Researcher: A lone tryptophan stands out among the acidic and nonpolar residues at this site on killer suppression protein HigA, from Burkholderiales. The binder is an antibody Fv, numbered sequentially along each chain.

The target sequence is: MPIQLAFQDENLRKVCESTVSAKRKYGGLAGPSLHARLADLKAADSPSDLVDWGLAKFDQASDSQIIIFIDDEYHVRAAANHNPPPGTPGKLDWKQVTRVKILSIERANEN

The starting design is: VH: QVQLQESGPGLVKPSQTLSLTCSFSGFSLNTPGLAVGWIRQPSGKGLEWLAYINFNDKKHYNPSLKSRLTISKDTSKNQVSLKITSVTAADTAVYFCARLLALLLTYWGQGTLVTVSS VL: DIQMTQSTSSLSASVGDRVTITCRASQRISNYLAWYQQKPGKAVKLLIYYASNLYSGVPSRFSGSGSGTDYTLTISSLQQEDFATYFCQQRHGPLGTFGQGTKLEIK

The predicted pose of the binder on its target:
């Protein structure tokens, strides 16, 4: 089943849904890569597939967030978007996540 | 500049273990999203990927060869190693290492020829 | 497993020609298609990713198109340095497969 995406705000949704907007804001490499990663996420069985493939990592500070890699300069921060969260209290079961909220597109931390 | 260089034995006898090392510069496997992998090309034939290892130490092997392959990394030395056990003449090929980003082979080494012969 | 077919094993052309190389997947691959250039004794180069996106540093005479199962690489005005072997690769999921290659030769 495809993963359903939500967006933190309207500007983020526009960039994530428009090839023109993404290329304009992030350039000819990162813009298309953003859309390819979002397509990977929608096509995966769960976000944990992207982690297994090396396209993402689970966030160390939050058990409900995932970092999706775009290129050397940018990554996407996203969160599981369920109420209640799947799994046990305090332990998200990422394999049951089917709804994801895109929180931000951030410059990758070089430090 | 991203650079990768393969090193290997050149000649290996049948049934032995083939060991290959990829030394790279211009990036680190501590960097999230990156991986290094191995691809081979037998003479006059197409490309066959073998294995890759990502920054998380997750490993992915070609299923048809998985029982004979071992990939490992030494992040402090910027090296990735591949071992192929029980080699035969079918393992004669040019072996390439390459950097992966988003599973794309973004930079490749020049390749090293390995011949399996008695 | 997804099989990639490049039906033309070699293609002859002259400098200045427009050249098209094709690649067919055994099933739909959702544009997860890359093109690579290989010359003897040199590092392989990534040209096109996600079917149509030009990789950094690749000359603009290269372009990619296609969808579903059918994809093409086009060189709009062939240069001397473009004589090489071209491979497509699918990456639908973590395992990719390569086409057999198309060798582009001087006519």
């Amino acid at each position: 089943m495809p993963i359903q995406l939500a967006f933190q705000d309207e500007n983020l949704r526009k960039v994530c849904e428009s090839t023109v907007s993404a290329k304009r804001k992030y350039g000819g490499l990162a813009g298309p890569s953003l859309h390819a990663r979002l397509a990977d996420l929608k096509a995966a069985d769960s976000p944990s597939d992207l982690v297994d493939w090396g396209l993402a990592k689970f966030d160390q500070a939050s058990d409900s967030q995932i970092i999706i890699f775009i290129d050397d300069e940018y990554h996407v921060r996203a969160a599981a978007n369920h109420n209640p969260p799947p799994g046990t209290p305090g332990k998200l079961d990422w394999k049951q996540v089917t709804r994801v909220k895109i929180l931000s597109i951030e410059r990758a931390n070089e430090n | 500049q991203v650079q990768l260089q393969e090193s290997g034995p050149g000649l290996v006898k049948p049934s032995q273990t083939l060991s290959l090392t990829c030394s790279f510069s211009g990036f680190s496997l501590n960097t999230p999203g990156l991986a290094v992998g191995w691809i081979r090309q037998p003479s006059g034939k197409g490309l066959e990927w073998l294995a890759y290892i990502n920054f998380n130490d997750k490993k992915h092997y070609n299923p048809s060869l998985k029982s004979r392959l071992t990939i490992s990394k030494d992040t402090s030395k910027n090296q990735v190693s591949l071992k192929i056990t029980s080699v035969t003449a079918a393992d004669t090929a040019v072996y390439f290492c390459a950097r992966l980003l988003a599973l794309l082979l973004t930079y490749w080494g020049q390749g090293t020829l390995v011949t399996v012969s008695s | 497993d997804i099989q990639m077919t490049q039906s033309t094993s070699s293609l002859s052309a002259s400098v200045g020609d427009r050249v098209t190389i094709t690649c067919r997947a055994s099933q739909r691959i959702s544009n997860y298609l890359a093109w690579y250039q290989q010359k003897p004794g040199k590092a392989v180069k990534l040209l096109i990713y996600y079917a149509s996106n030009l990789y950094s540093g690749v000359p603009s005479r290269f372009s990619g198109s296609g969808s579903g199962t059918d994809y093409t690489l086009t060189i709009s005005s062939l240069q001397q340095e473009d004589f090489a072997t071209y491979f497509c690769q699918q990456r639908h999921g973590p395992l990719g497969t390569f086409g057999q290659g198309t060798k582009l030769e001087i006519k």

Modeller: All structures and binding effects here are computed predictions, not experimental findings. Each round is compared with the baseline, the best design so far.

Researcher: What does light-chain Y50F+G93Y do, in CDR-L2 and CDR-L3?

Modeller: It is inferior by the score, so the start remains the baseline. One mutation removes a hydroxyl and the other adds a bulky ring. Neither design has a reliable placement on the target, so contacts cannot explain the difference.

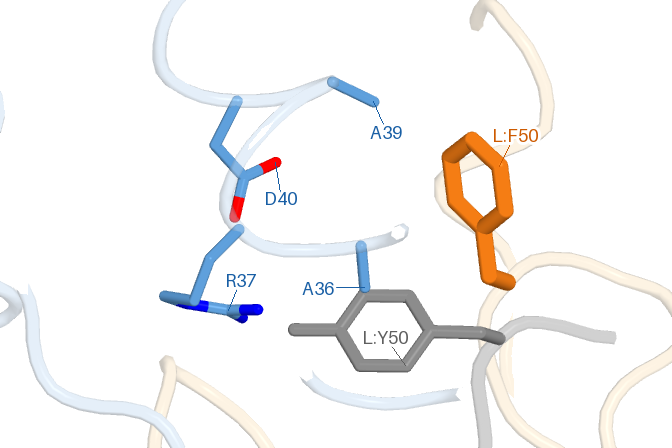
Light-chain Y50F is shown with the old side chain gray, the new one orange, and target A36, R37, A39 and D40 blue. In every panel, a dashed line is a polar contact in that particular model; the discussion ignores those that don't recur across predictions.

Researcher: And heavy-chain F55Y + light-chain Y32H?

Modeller: That pair is predicted to strengthen binding greatly and becomes the baseline, now with a well-defined pose. In CDR-H2, heavy-chain Y55 rests against target F69 and hydrogen-bonds to the backbone of target A56. In CDR-L1, light-chain H32 hydrogen-bonds to target D40, whose carboxylate suits a donor. Either mutation could be responsible.

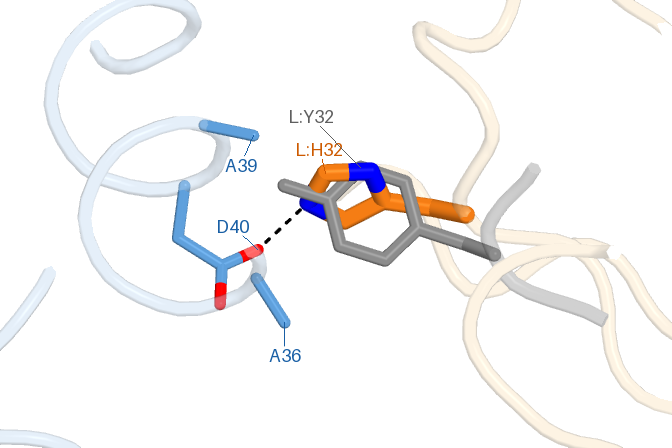
Light-chain Y32H appears with target A36, A39 and D40.

Researcher: How does heavy-chain N54L+L103G fare?

Modeller: It is computed to be strongly unfavorable and is dropped. Heavy-chain position 54, in CDR-H2, trades a hydrogen bond to the target D52 backbone for packing against target G54. In CDR-H3, heavy-chain L103 covers target W53 and L55, whereas glycine only grazes the latter. Losing that hydrophobic cover plausibly outweighs gains elsewhere, including a salt bridge from heavy-chain R99 to target D72.

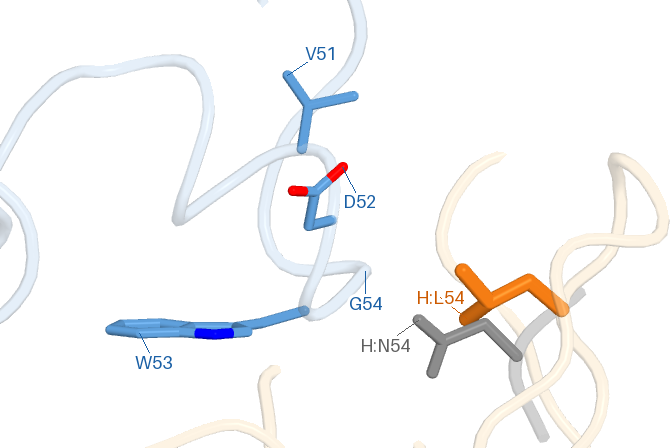
Heavy-chain N54L is drawn with target V51, D52, W53 and G54.

Researcher: What about heavy-chain Y55F + light-chain H32R?

Modeller: This is predicted to weaken binding, and the baseline stands. Heavy-chain F55 still meets target F69 but lacks the hydroxyl to bond with target A56. Light-chain R32 replaces histidine's hydrogen bond and packing at target D40 with a salt bridge, while light-chain Y50 loses target H35. The added charge pair apparently does not compensate.

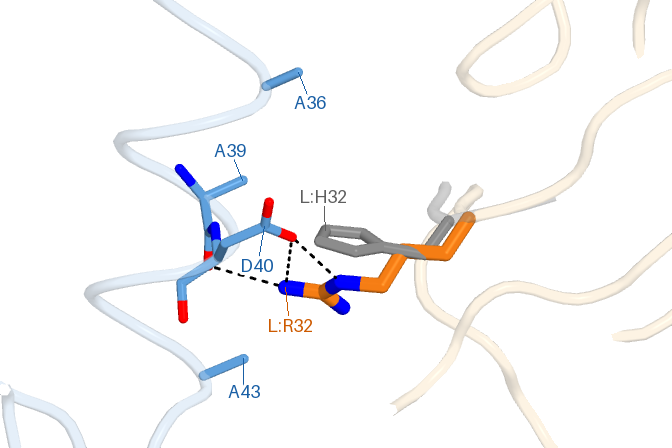
Light-chain H32R is shown with target A36, A39, D40 and A43.

Researcher: What comes of heavy-chain N54D + light-chain Y50L?

Modeller: By the score it is far inferior, and it is discarded. The pose becomes uncertain, so only the old contacts offer clues. Heavy-chain N54 bonds to the backbone of target D52, where aspartate would bring like charges together. Light-chain Y50 lies across target H35, A36 and A39, a helical surface that leucine may cover less well.

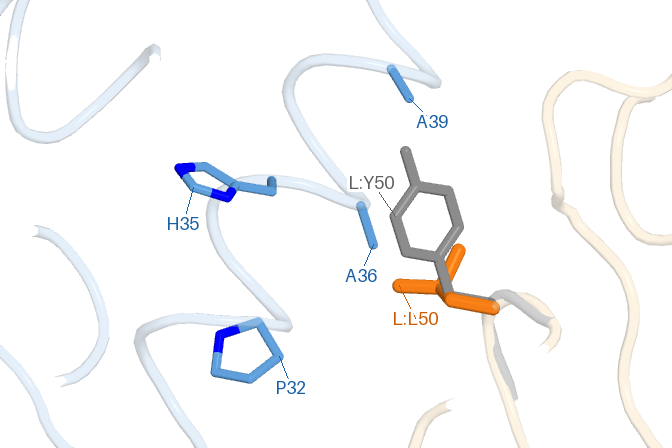
Light-chain Y50L is laid onto the earlier design's pose, with target P32, H35, A36 and A39.

Researcher: And light-chain N53D+R91K?

Modeller: Those mutations are predicted to weaken binding sharply and are not kept. In the baseline, light-chain N53 in CDR-L2 touches target P32, and light-chain R91 in CDR-L3 forms a salt bridge with target D40 despite lying near target R37. The variant cannot be placed reliably. Lysine may miss arginine's geometry, or aspartate may be costly to bury against proline.

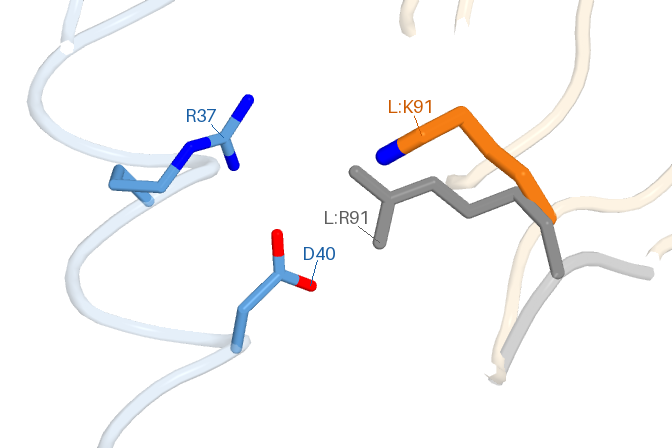
Light-chain R91K appears with target R37 and D40.

Researcher: What happens with heavy-chain N54L+A102V?

Modeller: It is computed to be favorable, and both mutations carry forward. Heavy-chain A102 only brushes target R37 and L55, but valine packs against both and target F69, suggesting that it fills spare room. Heavy-chain L54 again swaps its hydrogen bond for contact with target G54, while heavy-chain H60 and L101 gain target D52 and D71, respectively. Since heavy-chain N54L is acceptable here, L103G looks like the cause of the earlier loss.

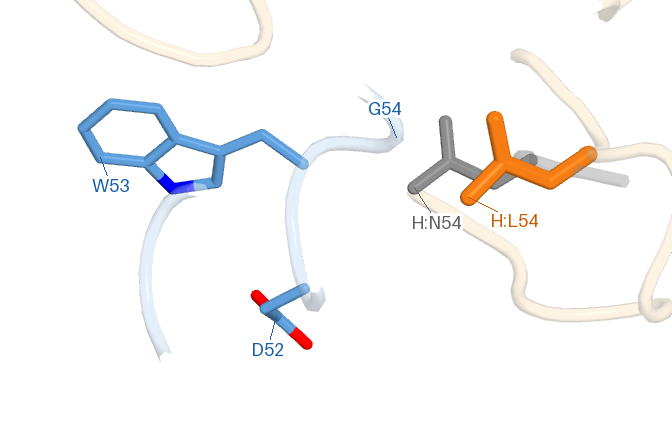
Heavy-chain N54L is shown with target D52, W53 and G54.

Researcher: How about heavy-chain L101N+L103I, both in CDR-H3?

Modeller: The result is far inferior by the score, so both leucines stay. Heavy-chain L101 rests on target D71, and heavy-chain L103 on target W53 and L55, whereas the variant has no dependable pose. Asparagine's polarity or isoleucine's branching near the backbone could spoil the loop's fit.

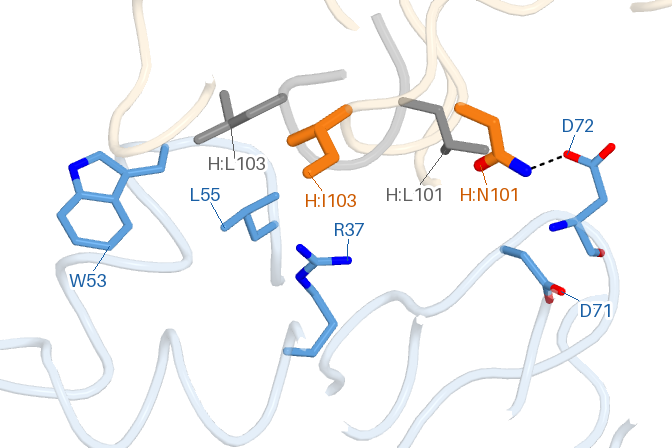
Heavy-chain L101N+L103I is drawn with target R37, W53, L55, D71 and D72.

Researcher: What does heavy-chain L54N+K58I do in CDR-H2?

Modeller: It is predicted to weaken binding greatly and is set aside. The restored asparagine gives up leucine's packing against target G54 without recovering its former hydrogen bond. Heavy-chain I58 touches target D52 but cannot keep lysine's salt bridge, and heavy-chain H60 loses its packing there. This round does not separate those losses.

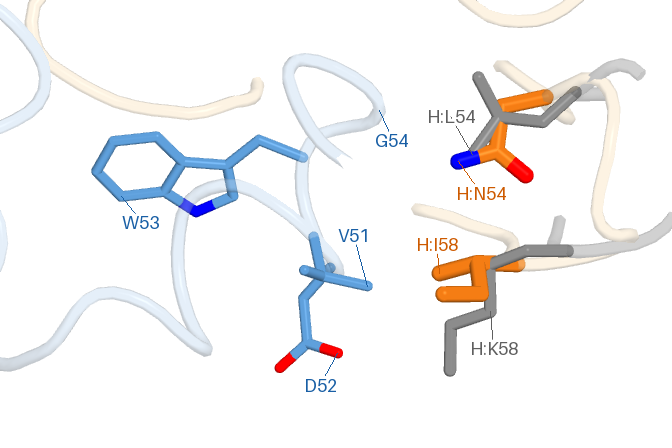
Heavy-chain L54N+K58I appears with target V51, D52, W53 and G54.

Researcher: And heavy-chain Y55I + light-chain Y49V?

Modeller: The pair is computed to be unfavorable, leaving the baseline unchanged. Heavy-chain Y55 by now only skims target A56, K57 and F69, and isoleucine makes no lasting contact. Light-chain Y49, a framework residue, bonds to the target L29 backbone and lies against target P32. Valine does neither, which may be the greater cost, although light-chain Y50 picks up target P32 and S33.

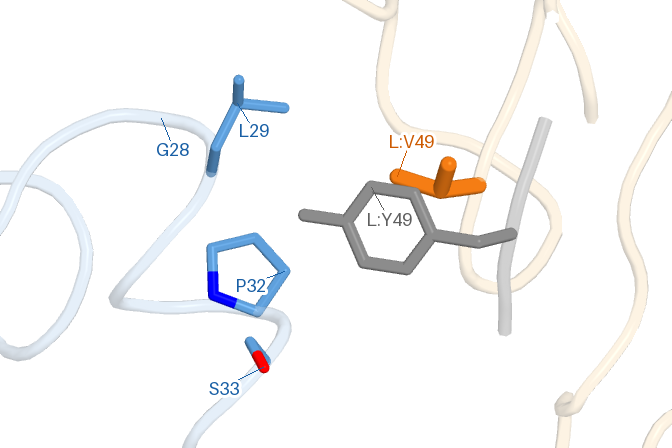
Light-chain Y49V is shown with target G28, L29, P32 and S33.

Researcher: How does heavy-chain P32Y+L103V compare?

Modeller: It is far inferior by the score and is dropped, with no trustworthy pose to inspect. Heavy-chain P32, in CDR-H1, sits against target F69, where tyrosine may be too bulky. Valine may also be too short to reach target W53 and L55 as heavy-chain L103 does.

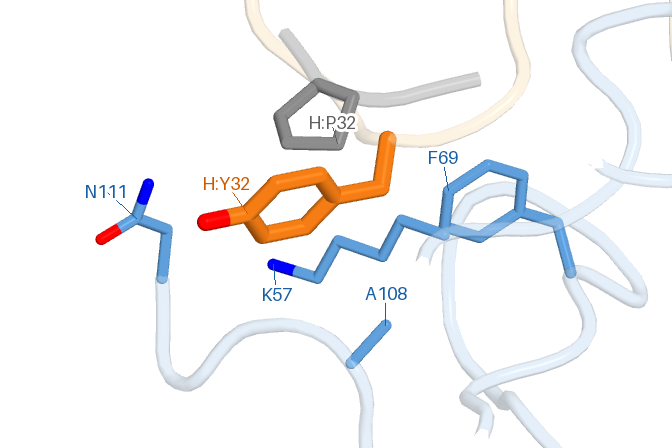
Heavy-chain P32Y is drawn with target K57, F69, A108 and N111.

Researcher: What about heavy-chain Y52F + light-chain N53G?

Modeller: Predicted binding is essentially unchanged, and the baseline stays. Heavy-chain position 52, in CDR-H2, loses its hydrogen bond to the target W53 backbone, and light-chain position 53 loses most of its contact with target P32. Neither interaction seems essential.

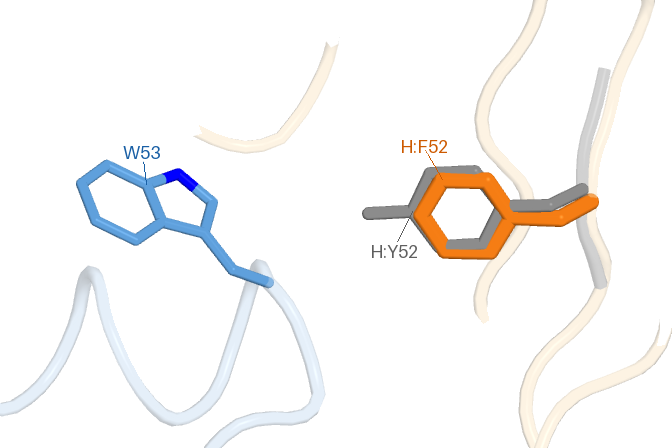
Heavy-chain Y52F appears with target W53.

Researcher: And heavy-chain P32D+Y52F?

Modeller: This one is superior by the score and becomes the baseline. Heavy-chain D32 keeps proline's contact with target F69 and adds a salt bridge to target K57. Heavy-chain R99 and L101 also engage target D72. Heavy-chain F52 again gives up its hydrogen bond, as in the neutral round, so the complementary charge of aspartate is the likelier source of the gain.

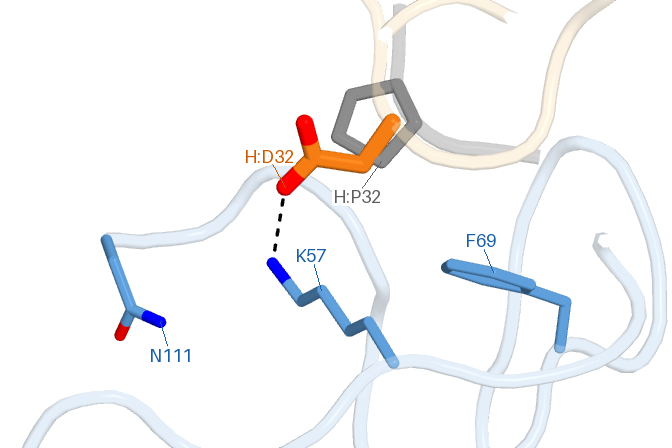
Heavy-chain P32D is shown with target K57, F69 and N111.

Researcher: What follows from heavy-chain H60K + light-chain H32R?

Modeller: Together they are computed to be strongly unfavorable, so both histidines remain. Heavy-chain H60, in CDR-H2, presses against target D52 and bonds to its backbone, while lysine hardly reaches it. Light-chain R32 again trades a hydrogen bond and packing for a salt bridge with target D40. At these acidic residues, fit may matter more than added positive charge.

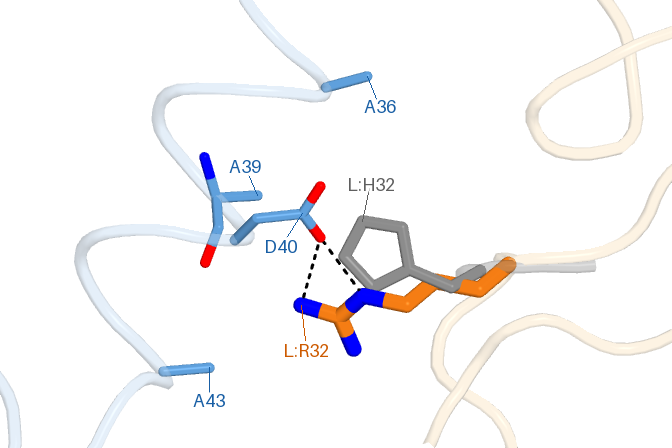
Light-chain H32R is drawn with target A36, A39, D40 and A43.

Researcher: How does light-chain R91F+P94L fare in CDR-L3?

Modeller: It is predicted to weaken binding substantially and is not kept. Phenylalanine removes the like-charge approach to target R37, but also the salt bridge to target D40, and finds no stable contact. Light-chain L94 meets target W53 as proline does, though heavy-chain L103 loses that residue. The missing salt bridge is a plausible cause, but it is not isolated.

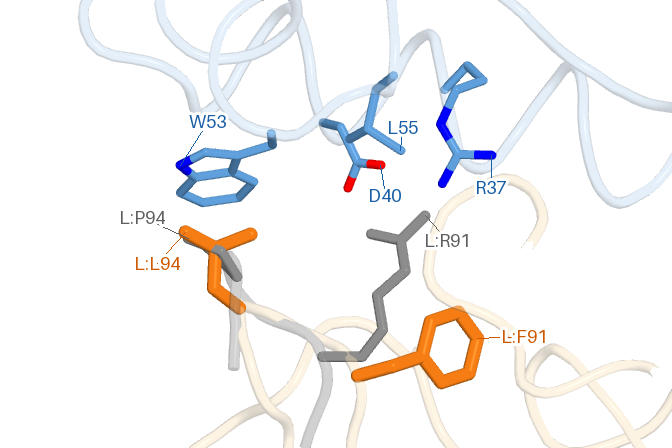
Light-chain R91F+P94L appears with target R37, D40, W53 and L55.

Researcher: What about heavy-chain L34M + light-chain G96F?

Modeller: The combination is predicted to strengthen binding and is carried forward. Heavy-chain L34, in CDR-H1, only grazes target D72, and methionine makes no steady contact. Light-chain position 96, in CDR-L3, has none before or after, so the effect may come indirectly through loop packing. Heavy-chain L54, Y55 and K58 gain packing against target W53, F69 and D52, respectively, while heavy-chain R99 loses its salt bridge and heavy-chain L103 leaves target W53.

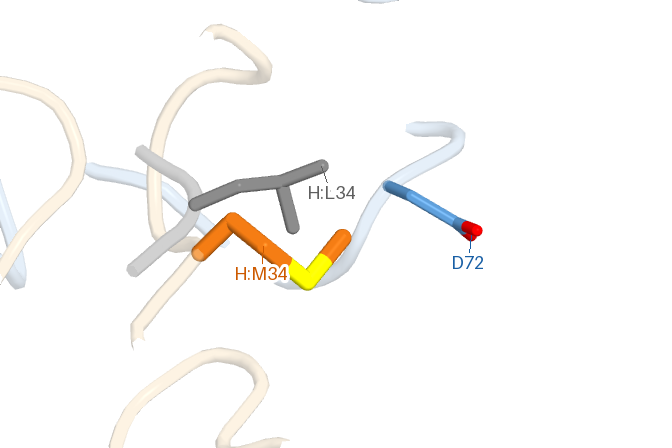
Heavy-chain L34M is shown with target D72.

Researcher: And heavy-chain L54Y+H60Q?

Modeller: By the score that is far inferior, and the baseline holds. Tyrosine only skims target W53 and G54, where leucine fits closely, and glutamine loses histidine's hold on target D52. The salt bridge from heavy-chain K58 and some light-chain contacts with the target helix also disappear, suggesting a wider disturbance.

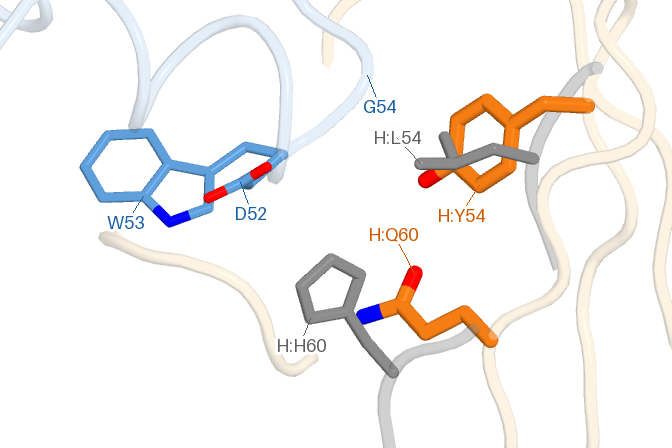
Heavy-chain L54Y+H60Q is drawn with target D52, W53 and G54.

Researcher: What does heavy-chain K58I + light-chain L95R do?

Modeller: It is computed to be about neutral and is not adopted. Isoleucine gives up the salt bridge and packing with target D52, while light-chain position 95, in CDR-L3, has no lasting target contact either way. That bridge appears dispensable, which points to heavy-chain L54N as the main liability in its earlier pairing with K58I.

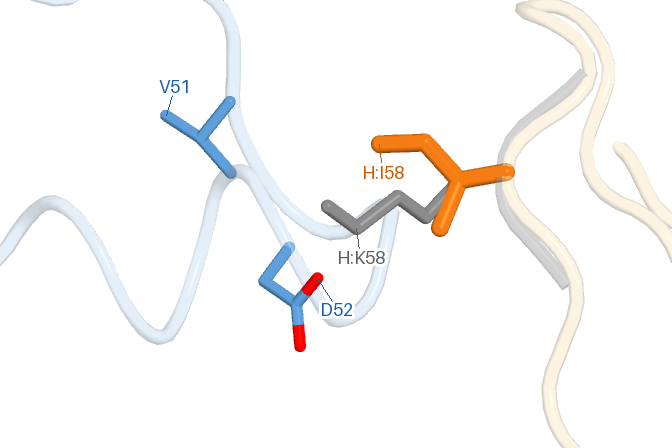
Heavy-chain K58I appears with target V51 and D52.

Researcher: Which design is best overall?

Modeller: It carries heavy-chain P32D+L34M+Y52F+N54L+F55Y+A102V and light-chain Y32H+G96F. It is far superior to the start by the score, and its interface is predicted with confidence.

Its sequence is: VH: QVQLQESGPGLVKPSQTLSLTCSFSGFSLNTDGMAVGWIRQPSGKGLEWLAFILYNDKKHYNPSLKSRLTISKDTSKNQVSLKITSVTAADTAVYFCARLLVLLLTYWGQGTLVTVSS VL: DIQMTQSTSSLSASVGDRVTITCRASQRISNHLAWYQQKPGKAVKLLIYYASNLYSGVPSRFSGSGSGTDYTLTISSLQQEDFATYFCQQRHGPLFTFGQGTKLEIK

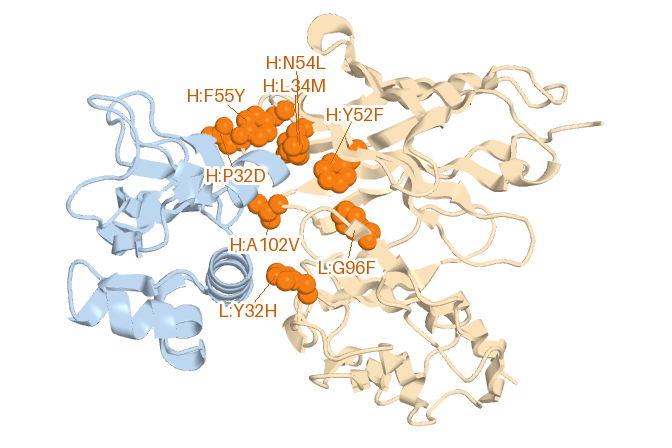
The whole final complex shows the target in pale blue, the binder in pale orange, and side chains that differ from the start as orange spheres.

Researcher: What does this target want from a binder?

Modeller: The predictions favor closely fitting nonpolar side chains over target W53, G54, L55 and F69, supplied by heavy-chain L54, V102 and L103, the ring of heavy-chain Y55, and light-chain P94. Around that patch, they favor an acid at heavy-chain position 32 for target K57 and histidine at heavy-chain position 60 for target D52. Target D40 is best served by light-chain H32 and R91, while light-chain Y49 and Y50 spread aromatic rings along the stretch from target L29 to A39. Heavy-chain M34 and light-chain F96, taken together, seem to help indirectly.

Because the mutations come in pairs, individual preferences remain inferences. The predictions argue against shortening or reshaping heavy-chain L103, putting tyrosine at heavy-chain positions 32 or 54, replacing light-chain R91, or exchanging the two light-chain tyrosines for aliphatic residues. They also discourage trading either interface histidine for a longer, positively charged side chain merely because a target aspartate is nearby.